Target, a DUF6974 domain-containing protein from a Rhodobacterales bacterium (possibly just one domain of it): MDTLLISYTTVDFRTKTEMELALRRWDENKEKWLKKFKDAGMTSNINTQIWNKEGVFRIGRIFMYKDEKAFIACQKIFREFENENSDINRKISSSRGIVLDENILT

Starting design, a 66-residue minibinder: SGLTMEELFKKLLSLKEKVMDGELTKEDYDELLDVADELSENSEEAIDIFMWLMDDYDIEEIVNRQ

Predicted complex (target, then binder):
């Protein structure tokens, strides 16, 4: 693996209902979006509900890319996703890292 | 697009300046992504510019305050 970039994204919702709507809509539409991401060079996506922060409605998302070109291409797809989901009020925050090493313990 | 590689690169540089000035609109951002993606096929310099912009600027914040 010559280059691997990872995005760490949190999505904060004002209410549990808005979070649950977002989760359901993702579940209903994820095959379409994951195909677009895969074709653009995303190698993995992990979605979590943050569970150890009381009073917070937060989803954690991890996106892994094979290279910088894949990262660029996927930004276009994220913009499409945001445009189609602008009706759900949320705050998105992202951090990004270049993989220094990877240790798989299975 | 219908633009040459030279025209695309000049557009990338123009959009880069808008980011640096804090004046990138939502439509400008969509165009930036299209131009960067198209240039990334054949221009390592365009990749480096885009990655620098994503590293040094909070582009989403800039767009959202327009």
């Amino acid at each position: 693996m010559d280059t691997l970039l990872i995005s760490y994204t949190t999505v904060d919702f004002r209410t549990k209902t808005e979070m649950e709507l977002a989760l359901r809509r993702w579940d209903e539409n994820k095959e379409k979006w994951l195909k677009k991401f895969k074709d653009a060079g995303m190698t993995s996506n992990i979605n979590t509900q943050i569970w150890n922060k009381e009073g917070v409605f937060r989803i954690g998302r991890i996106f892994m890319y094979k290279d910088e070109k894949a990262f660029i291409a996927c930004q276009k797809i994220f913009r499409e996703f945001e445009n189609e989901n602008s009706d759900i009020n949320r705050k998105i925050s992202s951090s990004r890292g270049i993989v220094l090493d990877e240790n798989i313990l299975t | 697009s219908g633009l040459t590689m030279e025209e695309l690169f000049k557009k990338l540089l123009s959009l880069k300046e808008k980011v640096m000035d804090g004046e990138l609109t939502k439509e400008d951002y969509d165009e930036l992504l299209d131009v960067a993606d198209e240039l990334s096929e054949n221009s390592e310099e365009a990749i480096d510019i885009f990655m620098w912009l994503m590293d040094d600027y909070d582009i989403e914040e800039i767009v959202n305050r327009q």

The site is mostly helical, made of target residues E68, K69, F71, I72, A73, Q75, K76 and R79, with L5 and R96 on nearby strands. The binder's helix 2 lays L33 across target Q75, K76 and R79, while its D30, D34, D37 and E41 form salt bridges with the basic residues. Helix 3 brings I47, F50, M51 and M54 to the hydrophobic patch around target F71 and I72.

All structures and outcomes here are computed predictions, with no experimental check. Mutations are always on the binder, and "the parent" means the best design so far.

With K26->R and L33->F in place, the binder is predicted to fall far short of the parent. K26 rested against target R79, and R26 puts a like charge close to it. F33 keeps only R79 of the leucine's partners, and binder D37 loses its salt bridge to target K76. Repulsion and a poorly fitting ring are both plausible causes, but this design can't separate them.

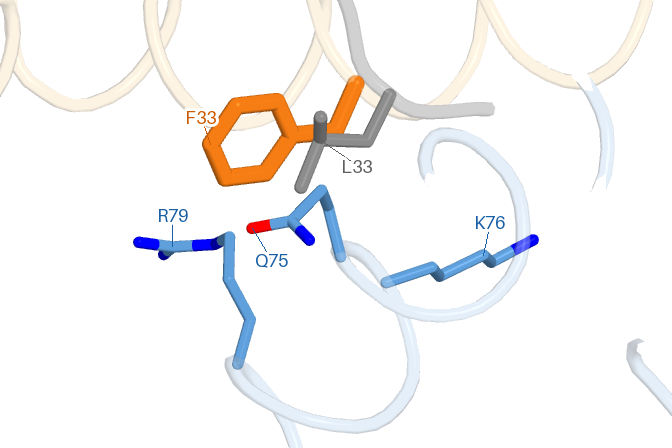
L33->F beside target Q75, K76 and R79, with the old side chain gray, the new one orange and the target's residues blue. The close-ups each come from a single predicted structure, whose polar contacts are dashed; the text counts only contacts that most of the models share.

Mutation M54->F sends predicted affinity sharply down. The methionine lies against target F71 from helix 3. The phenylalanine variant gets no reliable placement on the target, so there are no new contacts to explain the drop.

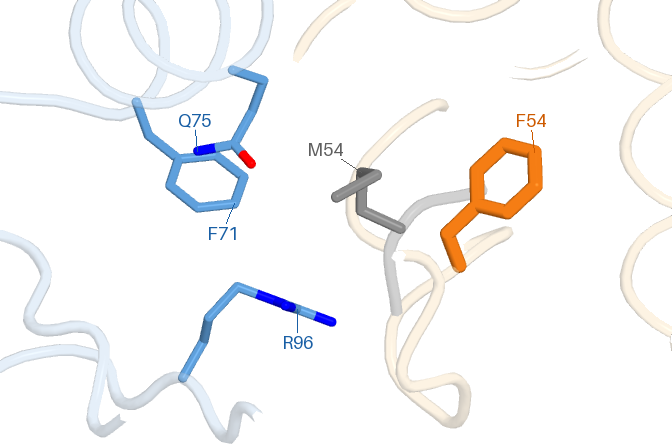
M54->F with target F71, Q75 and R96.

For M51->K, modelled affinity is greatly diminished. M51 touched both E68 and F71 on the target. The lysine forms a salt bridge with E68 but leaves F71, and binder E60 picks up a bridge to target R79. My reading is that these ion pairs are poor compensation for a nonpolar side chain on the aromatic ring.

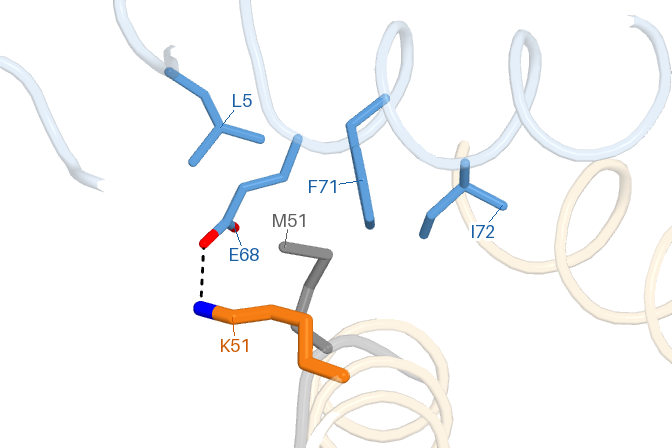
M51->K among target L5, E68, F71 and I72.

The binder is altered by L33->R and A36->S, and its predicted grip loosens drastically. No trustworthy complex emerges. An arginine at 33 would sit by target K76 and R79, so repulsion is a reasonable suspect, though the serine, replacing an alanine that only grazed target I72, may contribute.

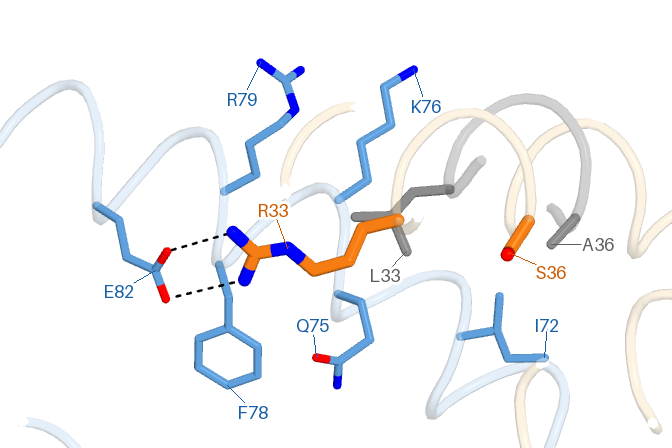
L33->R and A36->S with target I72, Q75, K76, F78, R79 and E82.

Carrying D37->W and E44->Q, the binder is expected to do much worse than the parent. The tryptophan trades the aspartate's salt bridge with target K76 for packing on I72 and A73. The binder shifts, and its E41 no longer packs against target K69. Q44 removes a like charge near target E68, which sounds helpful, so I suspect the bulky indole, although neither mutation is tried alone.

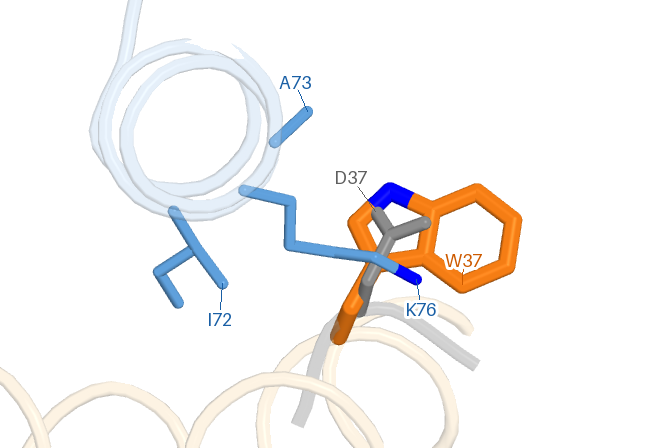
D37->W next to target I72, A73 and K76.

The pair K26->S and W52->E moves predicted affinity up. Where K26 merely leaned on target R79, S26 hydrogen-bonds to it, including through the backbone. A small neutral partner should suit an arginine better than another cation does. Position 52, on helix 3, has no stable target contact before or after, and binder F50 comes away from target Q75. The serine offers the visible explanation, but the credit belongs to the pair, and both go into the new parent.

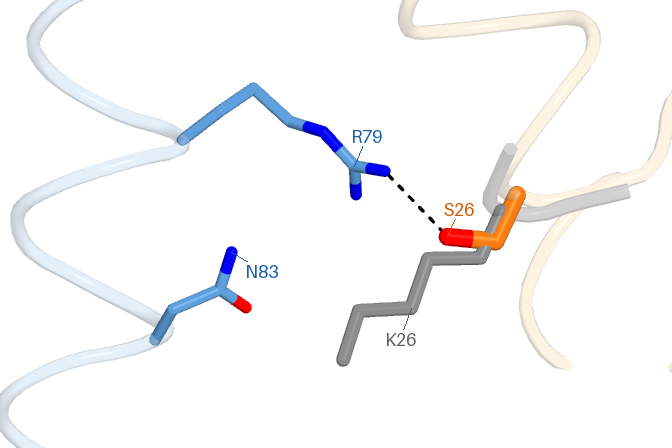
K26->S with target R79 and N83.

After A36->I and E41->Q, computed affinity is lower than the parent's. I36 does pack against target I72, which the alanine hardly reached. However, Q41 gives up the salt bridge to target K69, while binder D37 loses target A73 and binder F50 loses target F71. The extra packing apparently doesn't cover those losses.

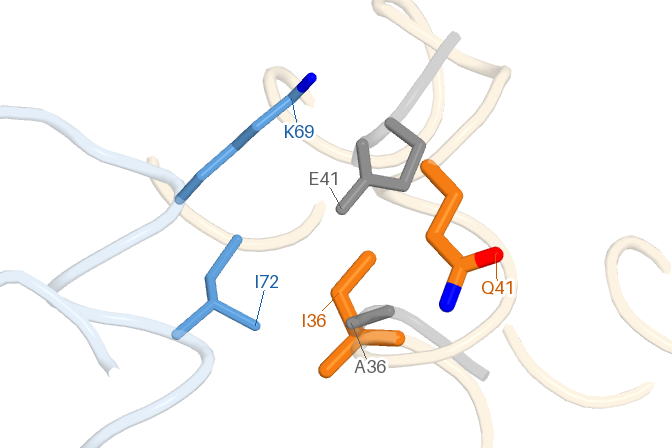
A36->I and E41->Q alongside target K69 and I72.

M54->F is now made on the parent carrying S26 and E52, and the modelled grip stays about as it was. The ring keeps the methionine's contact with target F71 and also reaches Q75 and R96, for no clear gain, so M54 stays. The same mutation fared very badly on the starting design. The contacts don't explain the difference, so be wary of transferring a result between backgrounds.

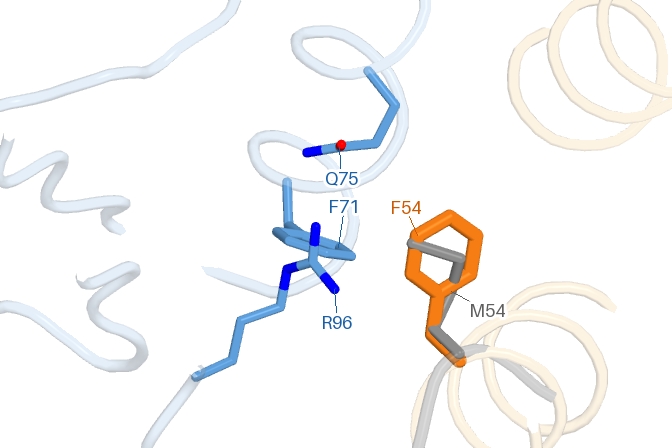
M54->F near target F71, Q75 and R96.

With L33->Y and D37->F, the binder is predicted to underperform the parent badly. Its position on the target is too uncertain to read contacts from. These residues sit a turn apart on helix 2, and both originally touched target K76, so two rings may simply crowd that face.

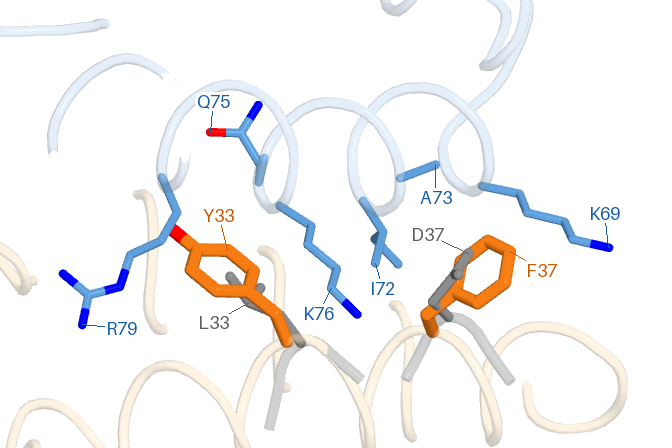
L33->Y and D37->F facing target K69, I72, A73, Q75, K76 and R79.

On L33->E, the affinity prediction drops steeply. The glutamate still lies against target Q75, K76 and R79 and even adds a salt bridge to R79, while binder D37 stops packing on K76. Why doesn't an acid help between basic residues? Probably the leucine covers the nonpolar stems of those side chains, and a carboxylate there is costly to strip of water and close to binder D30, D34 and D37.

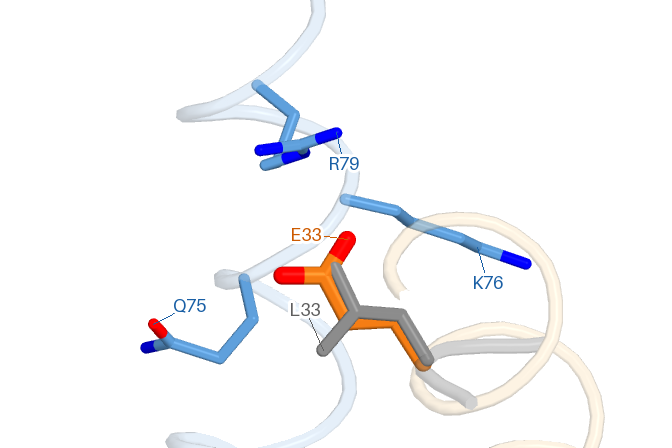
L33->E against target Q75, K76 and R79.

I47->L leaves predicted affinity essentially unchanged. The leucine keeps target E68 but loses I72, which binder A36 and D37 now pack against, with D37 leaving target A73. The neighbours seem to make up the difference, and the parent keeps I47.

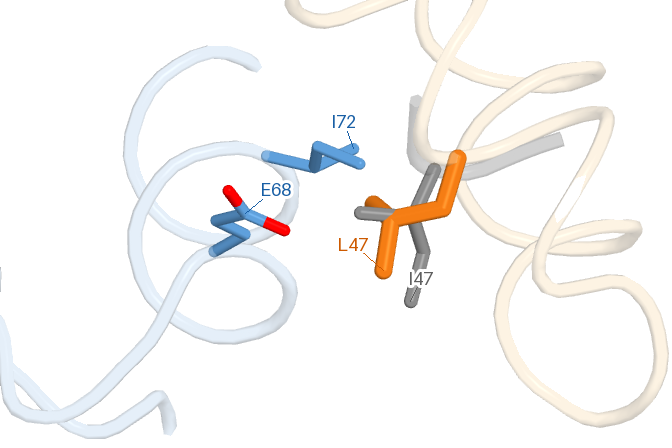
I47->L with target E68 and I72.

Introducing L33->F and A36->Y greatly weakens the predicted hold. There is no dependable bound arrangement to inspect. Both mutations add bulk to helix 2, facing the target stretch from I72 to R79, so crowding is a fair guess.

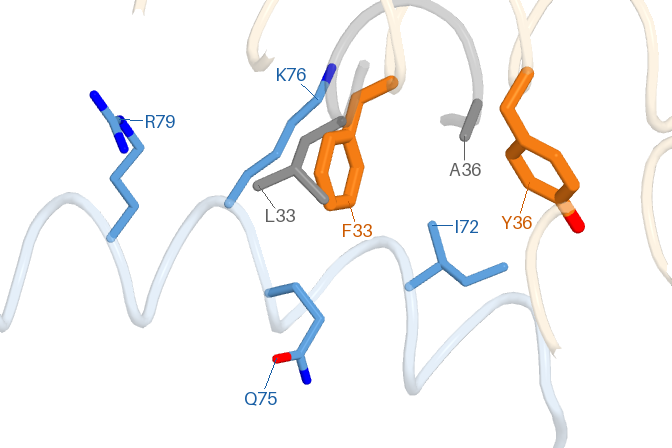
L33->F and A36->Y by target I72, Q75, K76 and R79.

With D37->V, the binder is predicted to outperform the parent. The aspartate touched target A73 and formed a salt bridge with K76. The valine gives up both, but still packs on K76 and reaches I72. Binder D34 also pairs with K76, so the charge at 37 is probably dispensable. A compact hydrophobe seems to fit here, whereas the designs containing tryptophan or phenylalanine did poorly. V37 joins S26 and E52 in the parent.

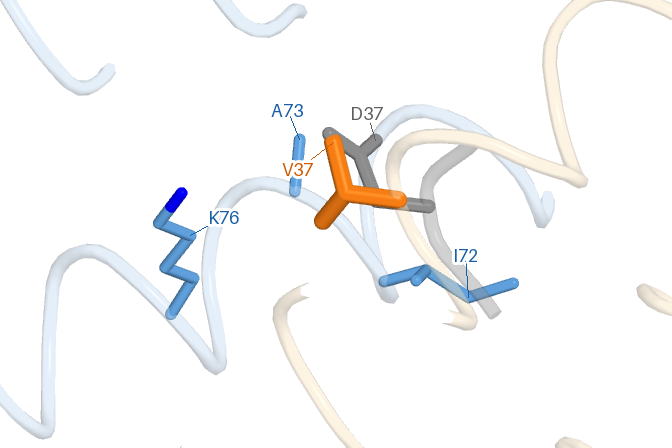
D37->V with target I72, A73 and K76.

Mutations S14->E and D56->N register as flat for predicted affinity. Position 14 on helix 1 and position 56 on helix 3 make no lasting contact with the target in either form, which fits the lack of effect. Neither is kept.

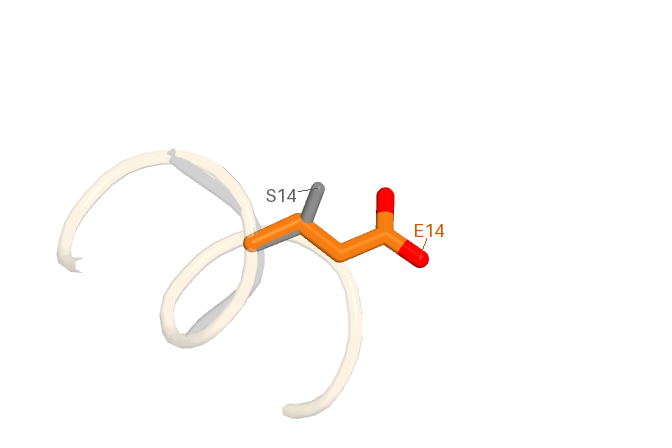
S14->E, with no target residue close enough to be drawn.

Under E41->L, expected affinity is reduced. The glutamate's salt bridge to target K69 disappears and the leucine only brushes the lysine, though binder M54 gains contact with target Q75. This single mutation agrees with the earlier design containing Q41, and suggests that the charge matters at this end of helix 2.

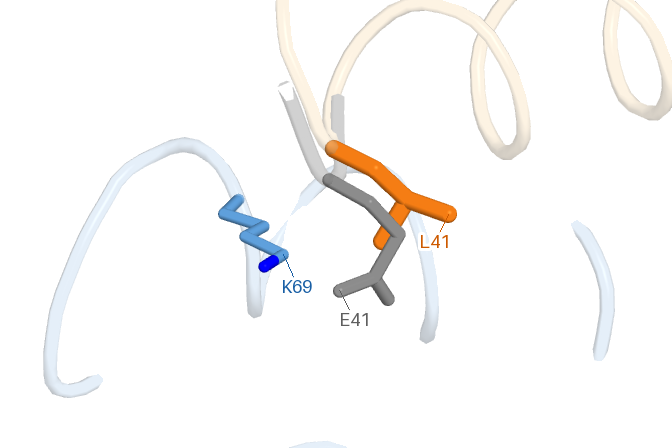
E41->L beside target K69.

The binder takes E41->I and M54->H, and its computed grip becomes far looser. The prediction doesn't settle on a convincing complex. Isoleucine can't pair with target K69, and histidine is a more polar neighbour for target F71 than methionine, so either or both could be responsible.

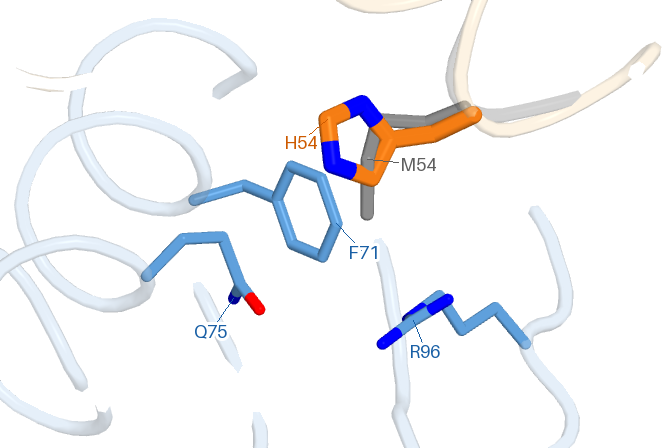
M54->H with target F71, Q75 and R96, the variant laid onto the earlier design's pose.

With A36->P, the binder is predicted to trail the parent by a wide margin. Like the alanine, the proline just skims target I72, but contacts change around it. Binder V37 loses target K76 and binder M54 loses target F71. New contacts from binder S40, F50 and D55 to target K69, Q75 and R96, respectively, don't rescue it. Proline lacks the backbone NH a helix relies on, so it likely distorts helix 2.

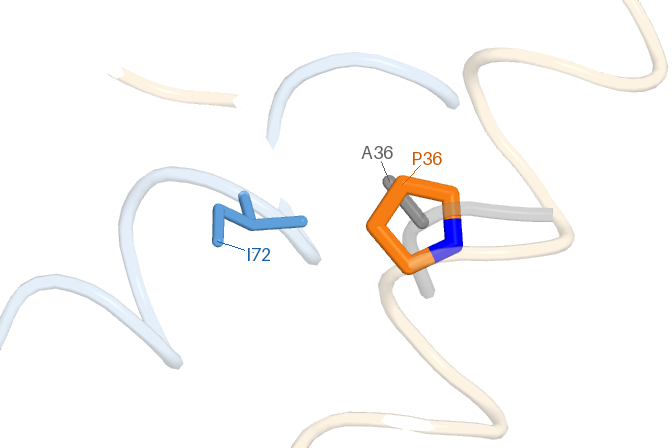
A36->P next to target I72.

The best design overall carries K26->S, D37->V and W52->E, and is predicted to bind better than the start, with a confidently modelled interface: SGLTMEELFKKLLSLKEKVMDGELTSEDYDELLDVAVELSENSEEAIDIFMELMDDYDIEEIVNRQ

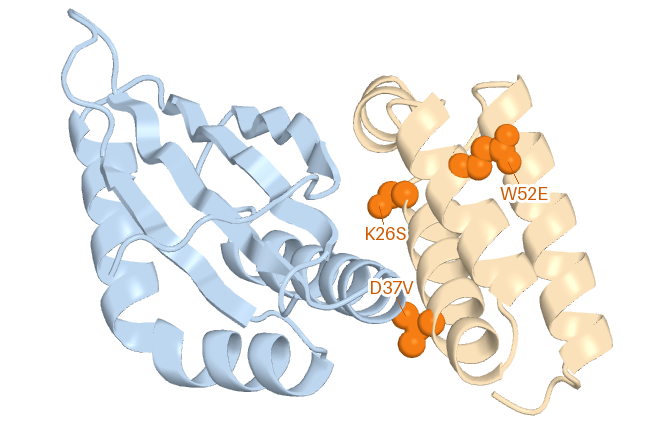
The whole final complex, target pale blue and binder pale orange, with the side chains that differ from the start as orange spheres.

So what does this target want? On helix 2, the predictions favor a compact aliphatic center, with binder L33 across target Q75, K76 and R79, and V37 on I72 and K76. Around that go acids, with binder D30, D34 and E41 paired to target R79, K76 and K69, respectively. Only E41 of those three is mutated, and every design replacing it is predicted to be weaker. Target R79 is also met by binder Y29 and by a small hydrogen-bonding residue, S26, which arrives together with E52.

On helix 3, the predictions favor keeping binder I47, F50, M51 and M54 nonpolar over target F71 and I72. Leucine is tolerated at 47, and phenylalanine at 54 in only one of the two backgrounds.

They argue against charge at 33 or 51, even when it makes a salt bridge, and against proline at 36. With less certainty, since these come from paired mutations, they also disfavor aromatic rings at 33, 36 and 37 and arginines facing the target's K76 and R79.